Biochemist: The target is a DUF6440 domain-containing protein from Bacillales.

Target sequence: MLFKKTNKEIEVDRFEVKSVQDIPSLGRITILVDRETGVHYMQTWVGTGGGVTPLLDEHGKVIIEKPFR

Starting minibinder: SEVRRRAHVEFEVRDDFGKIHPATADIFEETFPDGSLAYSALPASPGIRAAAPFPLSARSVDEAVRQGKLLGSAMVILMARIRREAAQ

The two are predicted to dock like this:
Amino acid sequence: MLFKKTNKEIEVDRFEVKSVQDIPSLGRITILVDRETGVHYMQTWVGTGGGVTPLLDEHGKVIIEKPFR
Amino acid sequence: SEVRRRAHVEFEVRDDFGKIHPATADIFEETFPDGSLAYSALPASPGIRAAAPFPLSARSVDEAVRQGKLLGSAMVILMARIRREAAQ
């Protein structure tokens, strides 16, 4: 955690790794969930320089984990 | 820079539970002022898609198509696992 904040600062475990797959030609593909909002992200790491973006449902809305309703 | 869609691929993904999912990937090529190229892929399947293209290491459209299909397959497989667990 590099940010200086008192109360309400983001904890280091705010993002949960929900699923991971290693693909030799692409590196590591990870699905993360923001524990505070429930939003799901896909992240690529190594190999291609990486990227992170939200995952959307069939309605174009961000996918939110059921327990965060 | 200039971005063009160079390919739209349709394929099937088998998840860990035996279900077959249709999937697509759009392949984009970005041409920079110095003539260099970069590729990215935007994967989708019913009920899930990426909000923005992911950068690829590919150096050709054919390589980008292969990487895009792998990326889309991983997205579908991983999300199927998450959804199965959430339904428990």

Structural biologist: The structures and binding effects here all come from computation rather than measurement.

Biochemist: What happens in the first trial, M79R in the binder's helix?

Structural biologist: It scores about level with the start, which remains the running best. Met79 lies against the target's Ile31 and His40, whereas arginine meets target Ile63 and forms a salt bridge with Glu65. The gains may simply offset the losses.

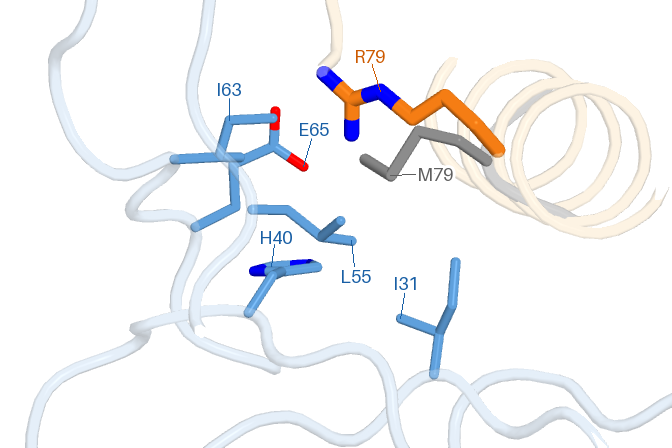
M79R, with the old side chain gray, the new one orange, and target residues including Ile31, His40, Ile63 and Glu65 blue. Each close-up shows one of several predicted models, with close polar atoms joined by dashes; the description keeps to bonds found in a majority of the models.

Biochemist: And I82F, a turn further along?

Structural biologist: That is predicted to impair binding and is dropped. Ile82 rests on the target's Lys18, Ser19 and Ile31. The phenylalanine cannot be placed reliably, so excess bulk is only a tentative explanation.

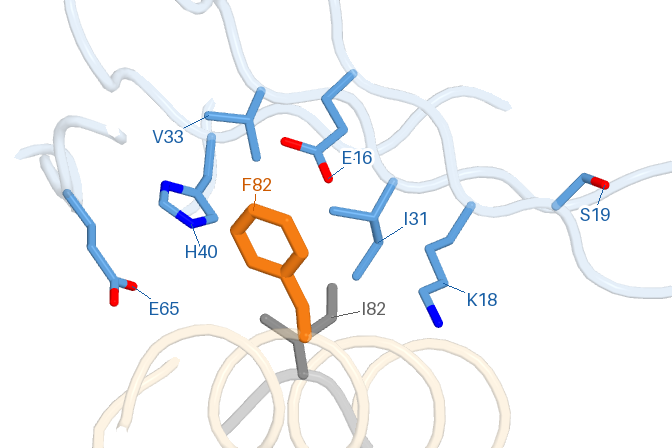
I82F beside target Lys18, Ser19, Ile31 and Val33.

Biochemist: What about I82V together with E85R, in the same helix?

Structural biologist: The pair is computed to be favorable and becomes the running best. The smaller Val82 keeps target Lys18 and Ile31 but gives up Ser19. Glu85 has no consistent partner, and Arg85 only grazes the target's Lys18, a like charge. These contacts don't explain the gain, and neither edit can be credited alone.

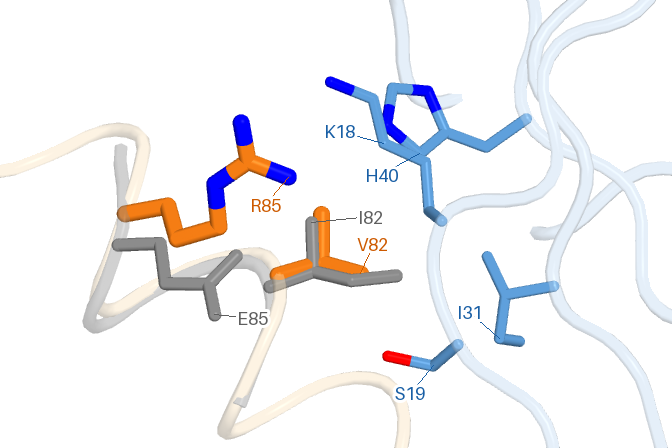
I82V and E85R with target Lys18, Ser19, Ile31 and His40.

Biochemist: How does I77T fare, also in the helix?

Structural biologist: It scores above the running best and is carried forward. Ile77 just brushes the target's Gln21, and threonine makes no lasting contact. No new interaction accounts for this, though a small polar residue may suit the interface's rim better than a hydrophobic one.

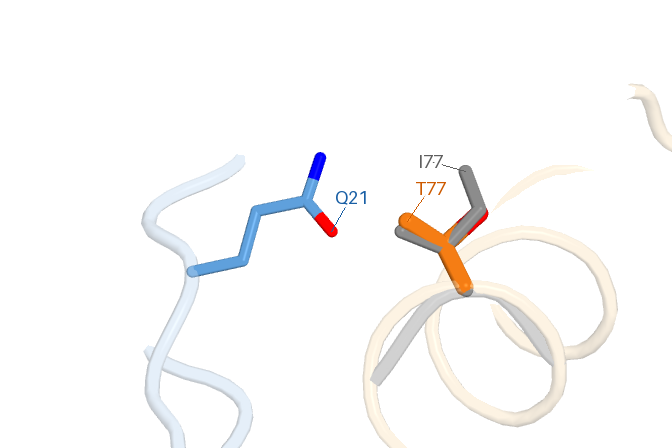
I77T near target Gln21.

Biochemist: Suppose the loop edit F54Y comes with V82F?

Structural biologist: Together they score far below the running best, and neither is kept. Like Phe54, tyrosine covers target Met42, Thr44, Gly51 and Thr53; it loses Gln43 but adds hydrogen bonds to Met42 and Thr53. Phe82 trades target Ile31 for Val33. The earlier I82F result makes that ring a suspect, but the tyrosine's own effect can't be separated.

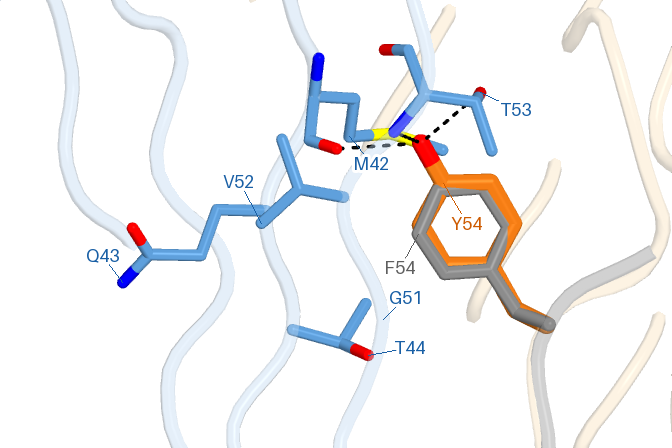
F54Y among target Met42, Thr44, Gly51 and Thr53.

Biochemist: What does Q67I do, earlier in the helix?

Structural biologist: It is computed to be unfavorable, so glutamine stays. Gln67 leans on Leu26 of the target, while isoleucine only skims Ser25 and Leu26. The shorter, branched side chain probably reaches them less well.

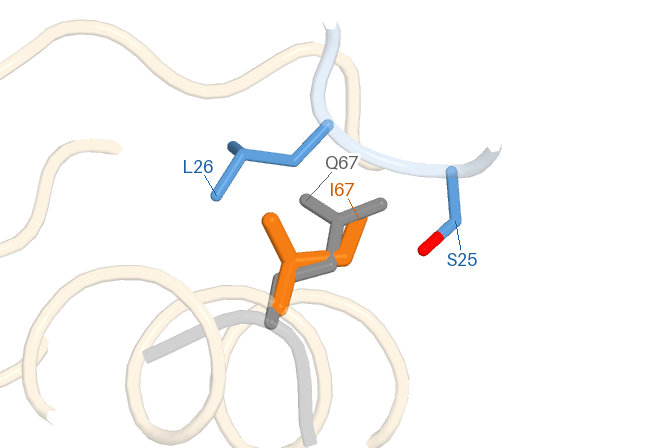
Q67I next to target Ser25 and Leu26.

Biochemist: And I48V, on the binder's fourth strand?

Structural biologist: This edit is predicted to improve binding and joins the running best. Both residues nestle against the target's Leu55 and Ile63, so the contacts offer no clear reason. Valine keeps the beta branching that suits a strand and, being a carbon smaller, may fit this hydrophobic patch more easily.

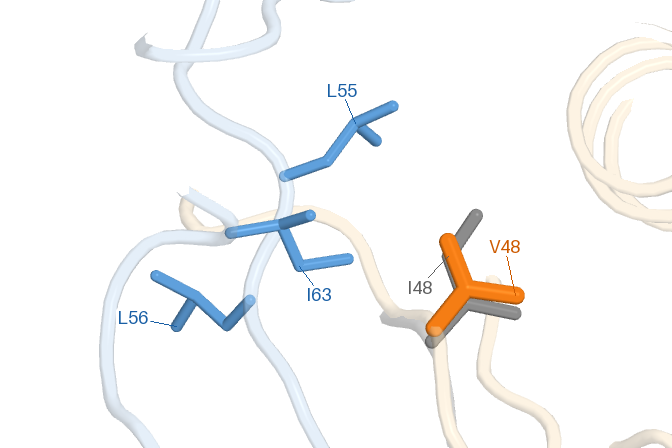
I48V with target Leu55, Leu56 and Ile63.

Biochemist: Back in the helix, what comes of Q67V?

Structural biologist: It scores below the running best and is set aside. Valine touches target Leu26 as glutamine does, so that contact alone doesn't explain the difference. Glutamine's length or polar tip may matter, and beta-branched residues are generally less comfortable in helices.

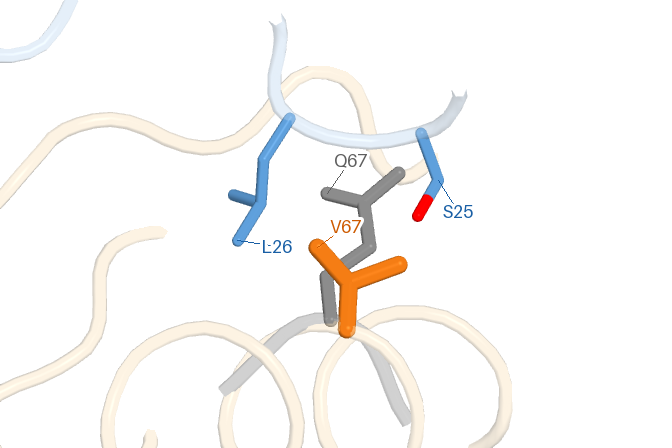
Q67V beside target Ser25 and Leu26.

Biochemist: What about L78I, further along that helix?

Structural biologist: The prediction is that it impairs binding greatly, so leucine remains. Leu78 spans the target's Ser19, Val20, Gln21, Ile29 and Ile31. Isoleucine loses Ser19 and Val20, although binder Arg81 gains a hydrogen bond to that serine. As leucine and isoleucine are isomers, shape seems to be what counts.

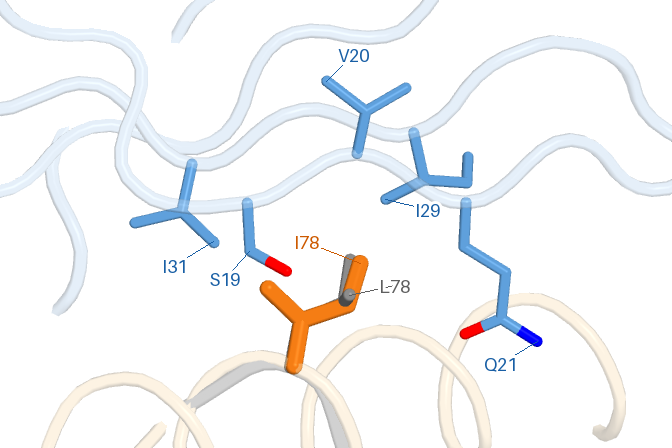
L78I against target Ser19, Val20, Gln21, Ile29 and Ile31.

Biochemist: How does the strand respond to V48M?

Structural biologist: That is computed to be unfavorable, and valine stays. Val48 sits against target Leu55 and Ile63, whereas methionine makes only glancing contact with Leu56 and Ile63. Binder Met79 picks up the target's Leu55, apparently without compensating. A compact side chain seems to fit position 48 better.

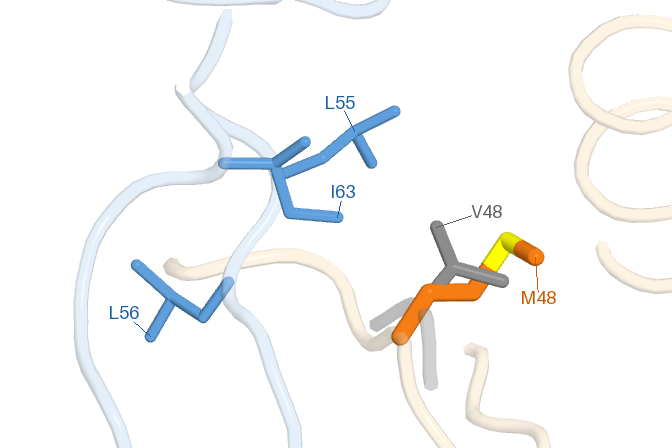
V48M near target Leu55, Leu56 and Ile63.

Biochemist: And P55N, in the loop?

Structural biologist: Predicted binding is essentially unchanged, so the running best keeps proline. Pro55 lies on the target's Gly50, while asparagine merely brushes Val46. That suggests the proline contact contributes little.

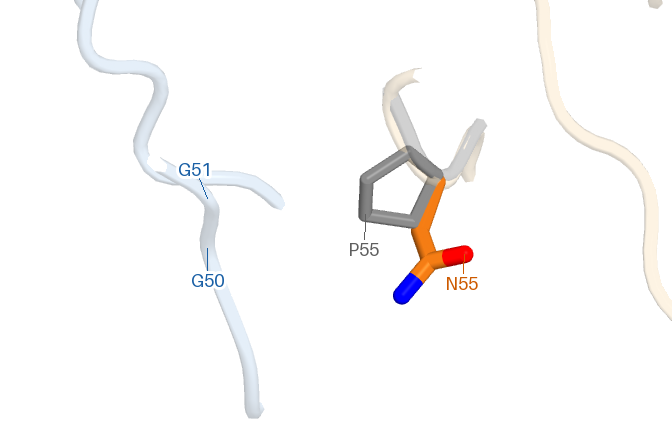
P55N with target Gly50 and Gly51.

Biochemist: What is the outcome for L70W in the helix?

Structural biologist: It scores far below the running best and is discarded. Leu70 lightly touches target Ile23, Ser25 and Leu26, and tryptophan presses more fully on Ile23 and Ser25. Closer contact doesn't explain such a drop; perhaps the large ring is hard to accommodate at this edge.

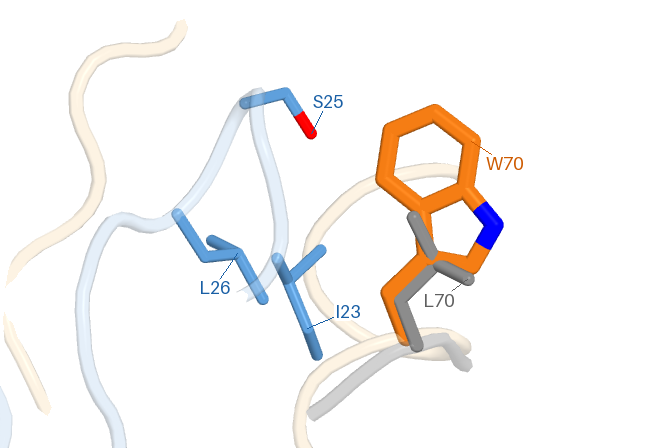
L70W beside target Ile23, Ser25 and Leu26.

Biochemist: Returning to the loop, what about F54M?

Structural biologist: It is predicted to improve binding, giving a new running best. Methionine keeps the ring's contacts with target Met42, Thr44, Gly51 and Thr53 and adds Val52. A flexible hydrophobic chain may follow these strands more closely than a rigid ring. Elsewhere, binder Gln67 gains a hydrogen bond to the backbone of target Ser25.

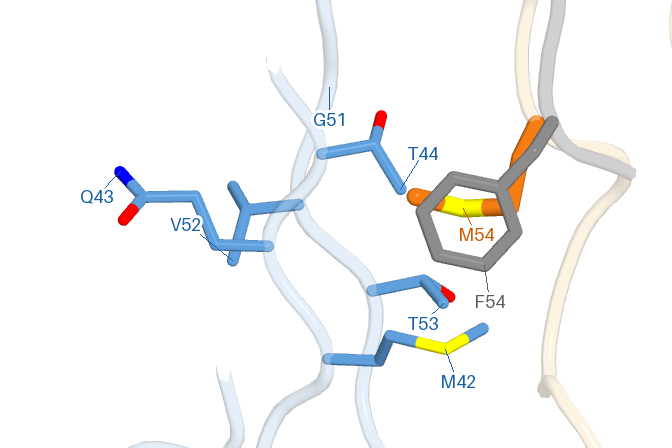
F54M among target Met42, Thr44, Gly51, Val52 and Thr53.

Biochemist: How does the helix edit L78Y turn out?

Structural biologist: It is computed to be strongly unfavorable, so Leu78 is retained. Tyrosine reaches the target's Lys18 and hydrogen bonds to His40, but abandons Val20, Gln21 and Ile29. The binder's Leu71, Met79 and Val82 also lose target Leu26, His40 and Lys18, respectively. The larger side chain appears to disturb the seating of the helix.

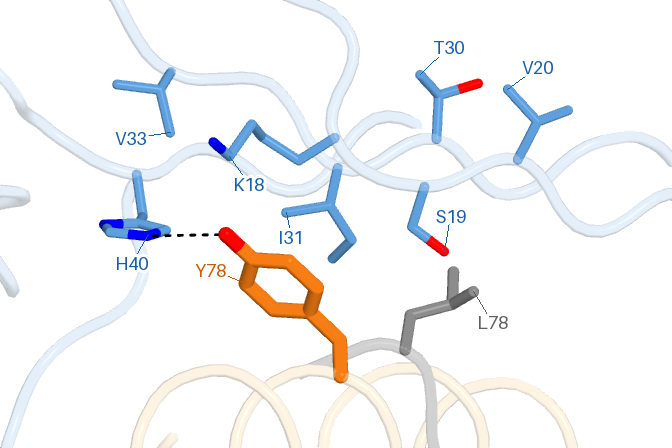
L78Y with target Lys18, Ser19, Val20, Ile31 and His40.

Biochemist: And A50H, on the fourth strand?

Structural biologist: This trial scores below the running best, so alanine stays. Ala50 is just within reach of target Met42, Thr53, Pro54 and Leu55. Histidine engages Met42 and Thr53 more fully, but binder Gln67 loses its bond to target Ser25, and binder Leu71 leaves target Ile29. The added bulk may nudge the helix away.

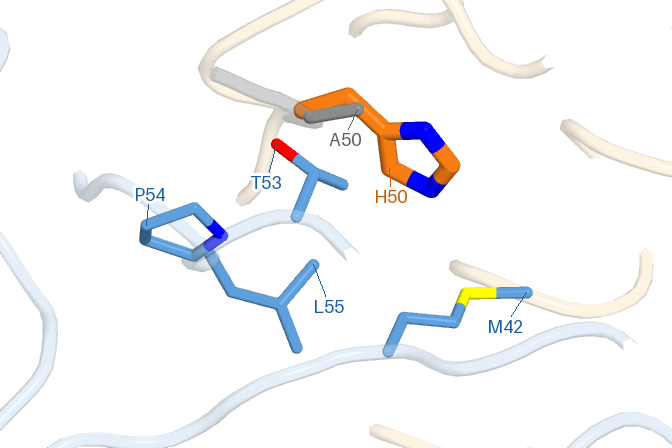
A50H near target Met42, Thr53, Pro54 and Leu55.

Biochemist: What does Q67I do now that the binder carries Val48 and Met54?

Structural biologist: Again it is predicted to impair binding and is not kept. Isoleucine contacts target Leu26, but its side chain cannot make glutamine's hydrogen bond to Ser25, and binder Leu71 loses target Ile29. Glutamine also comes out ahead in trials where that bond isn't seen, so reach or helix preference probably contributes too.

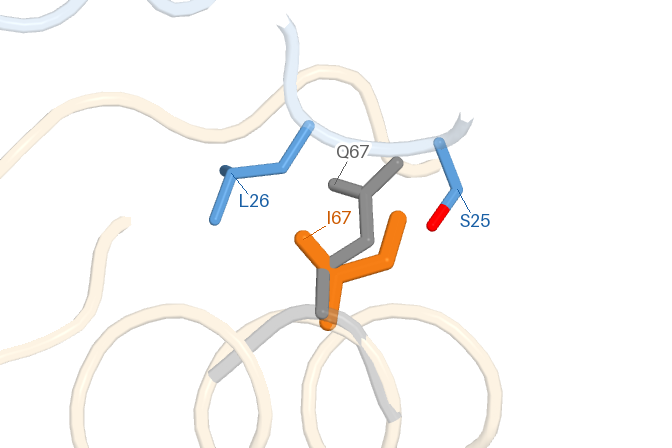
Q67I alongside target Ser25 and Leu26.

Biochemist: Which design is best overall?

Structural biologist: The one carrying I48V, F54M, I77T, I82V and E85R. It scores far above the start, and its interface is predicted with confidence.

Final sequence: SEVRRRAHVEFEVRDDFGKIHPATADIFEETFPDGSLAYSALPASPGVRAAAPMPLSARSVDEAVRQGKLLGSAMVTLMARVRRRAAQ

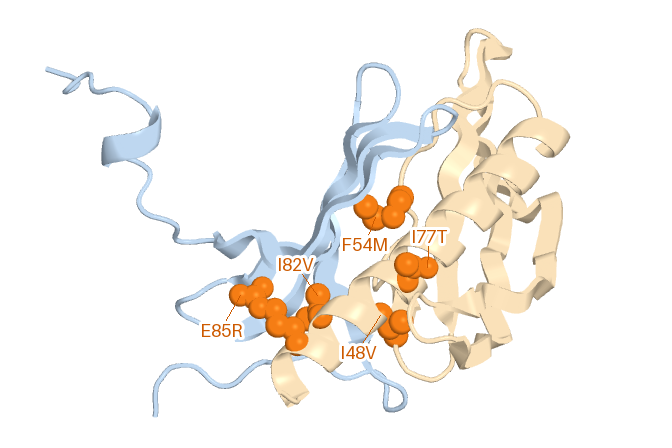
The whole final complex, with the target pale blue, the binder pale orange and side chains that differ from the start as orange spheres.

Biochemist: So what does this target want from a binder?

Structural biologist: The predictions favor backbone pairing beside a closely fitted hydrophobic surface. Binder Arg49 and Ala51 form backbone hydrogen bonds with target Leu56 and Pro54, and binder Ala52 bonds to target Thr53. The binder's Leu71, Ala74 and Met75 cover the target patch around Ile29, Met42 and Leu55, though no edit probes these six positions.

Among the edited binder positions, the predictions favor leucine at 78, compact valine at 48, flexible methionine at 54, glutamine at 67 and threonine over isoleucine at 77. Val82 and Arg85 are supported only as a pair, while 55 tolerates asparagine and 79 arginine.

They disfavor the rings tried at binder positions 50, 70, 78 and 82, beta branching at 67 and 78, and methionine at 48. On this target, fit appears to matter more than added bulk or an extra hydrogen bond.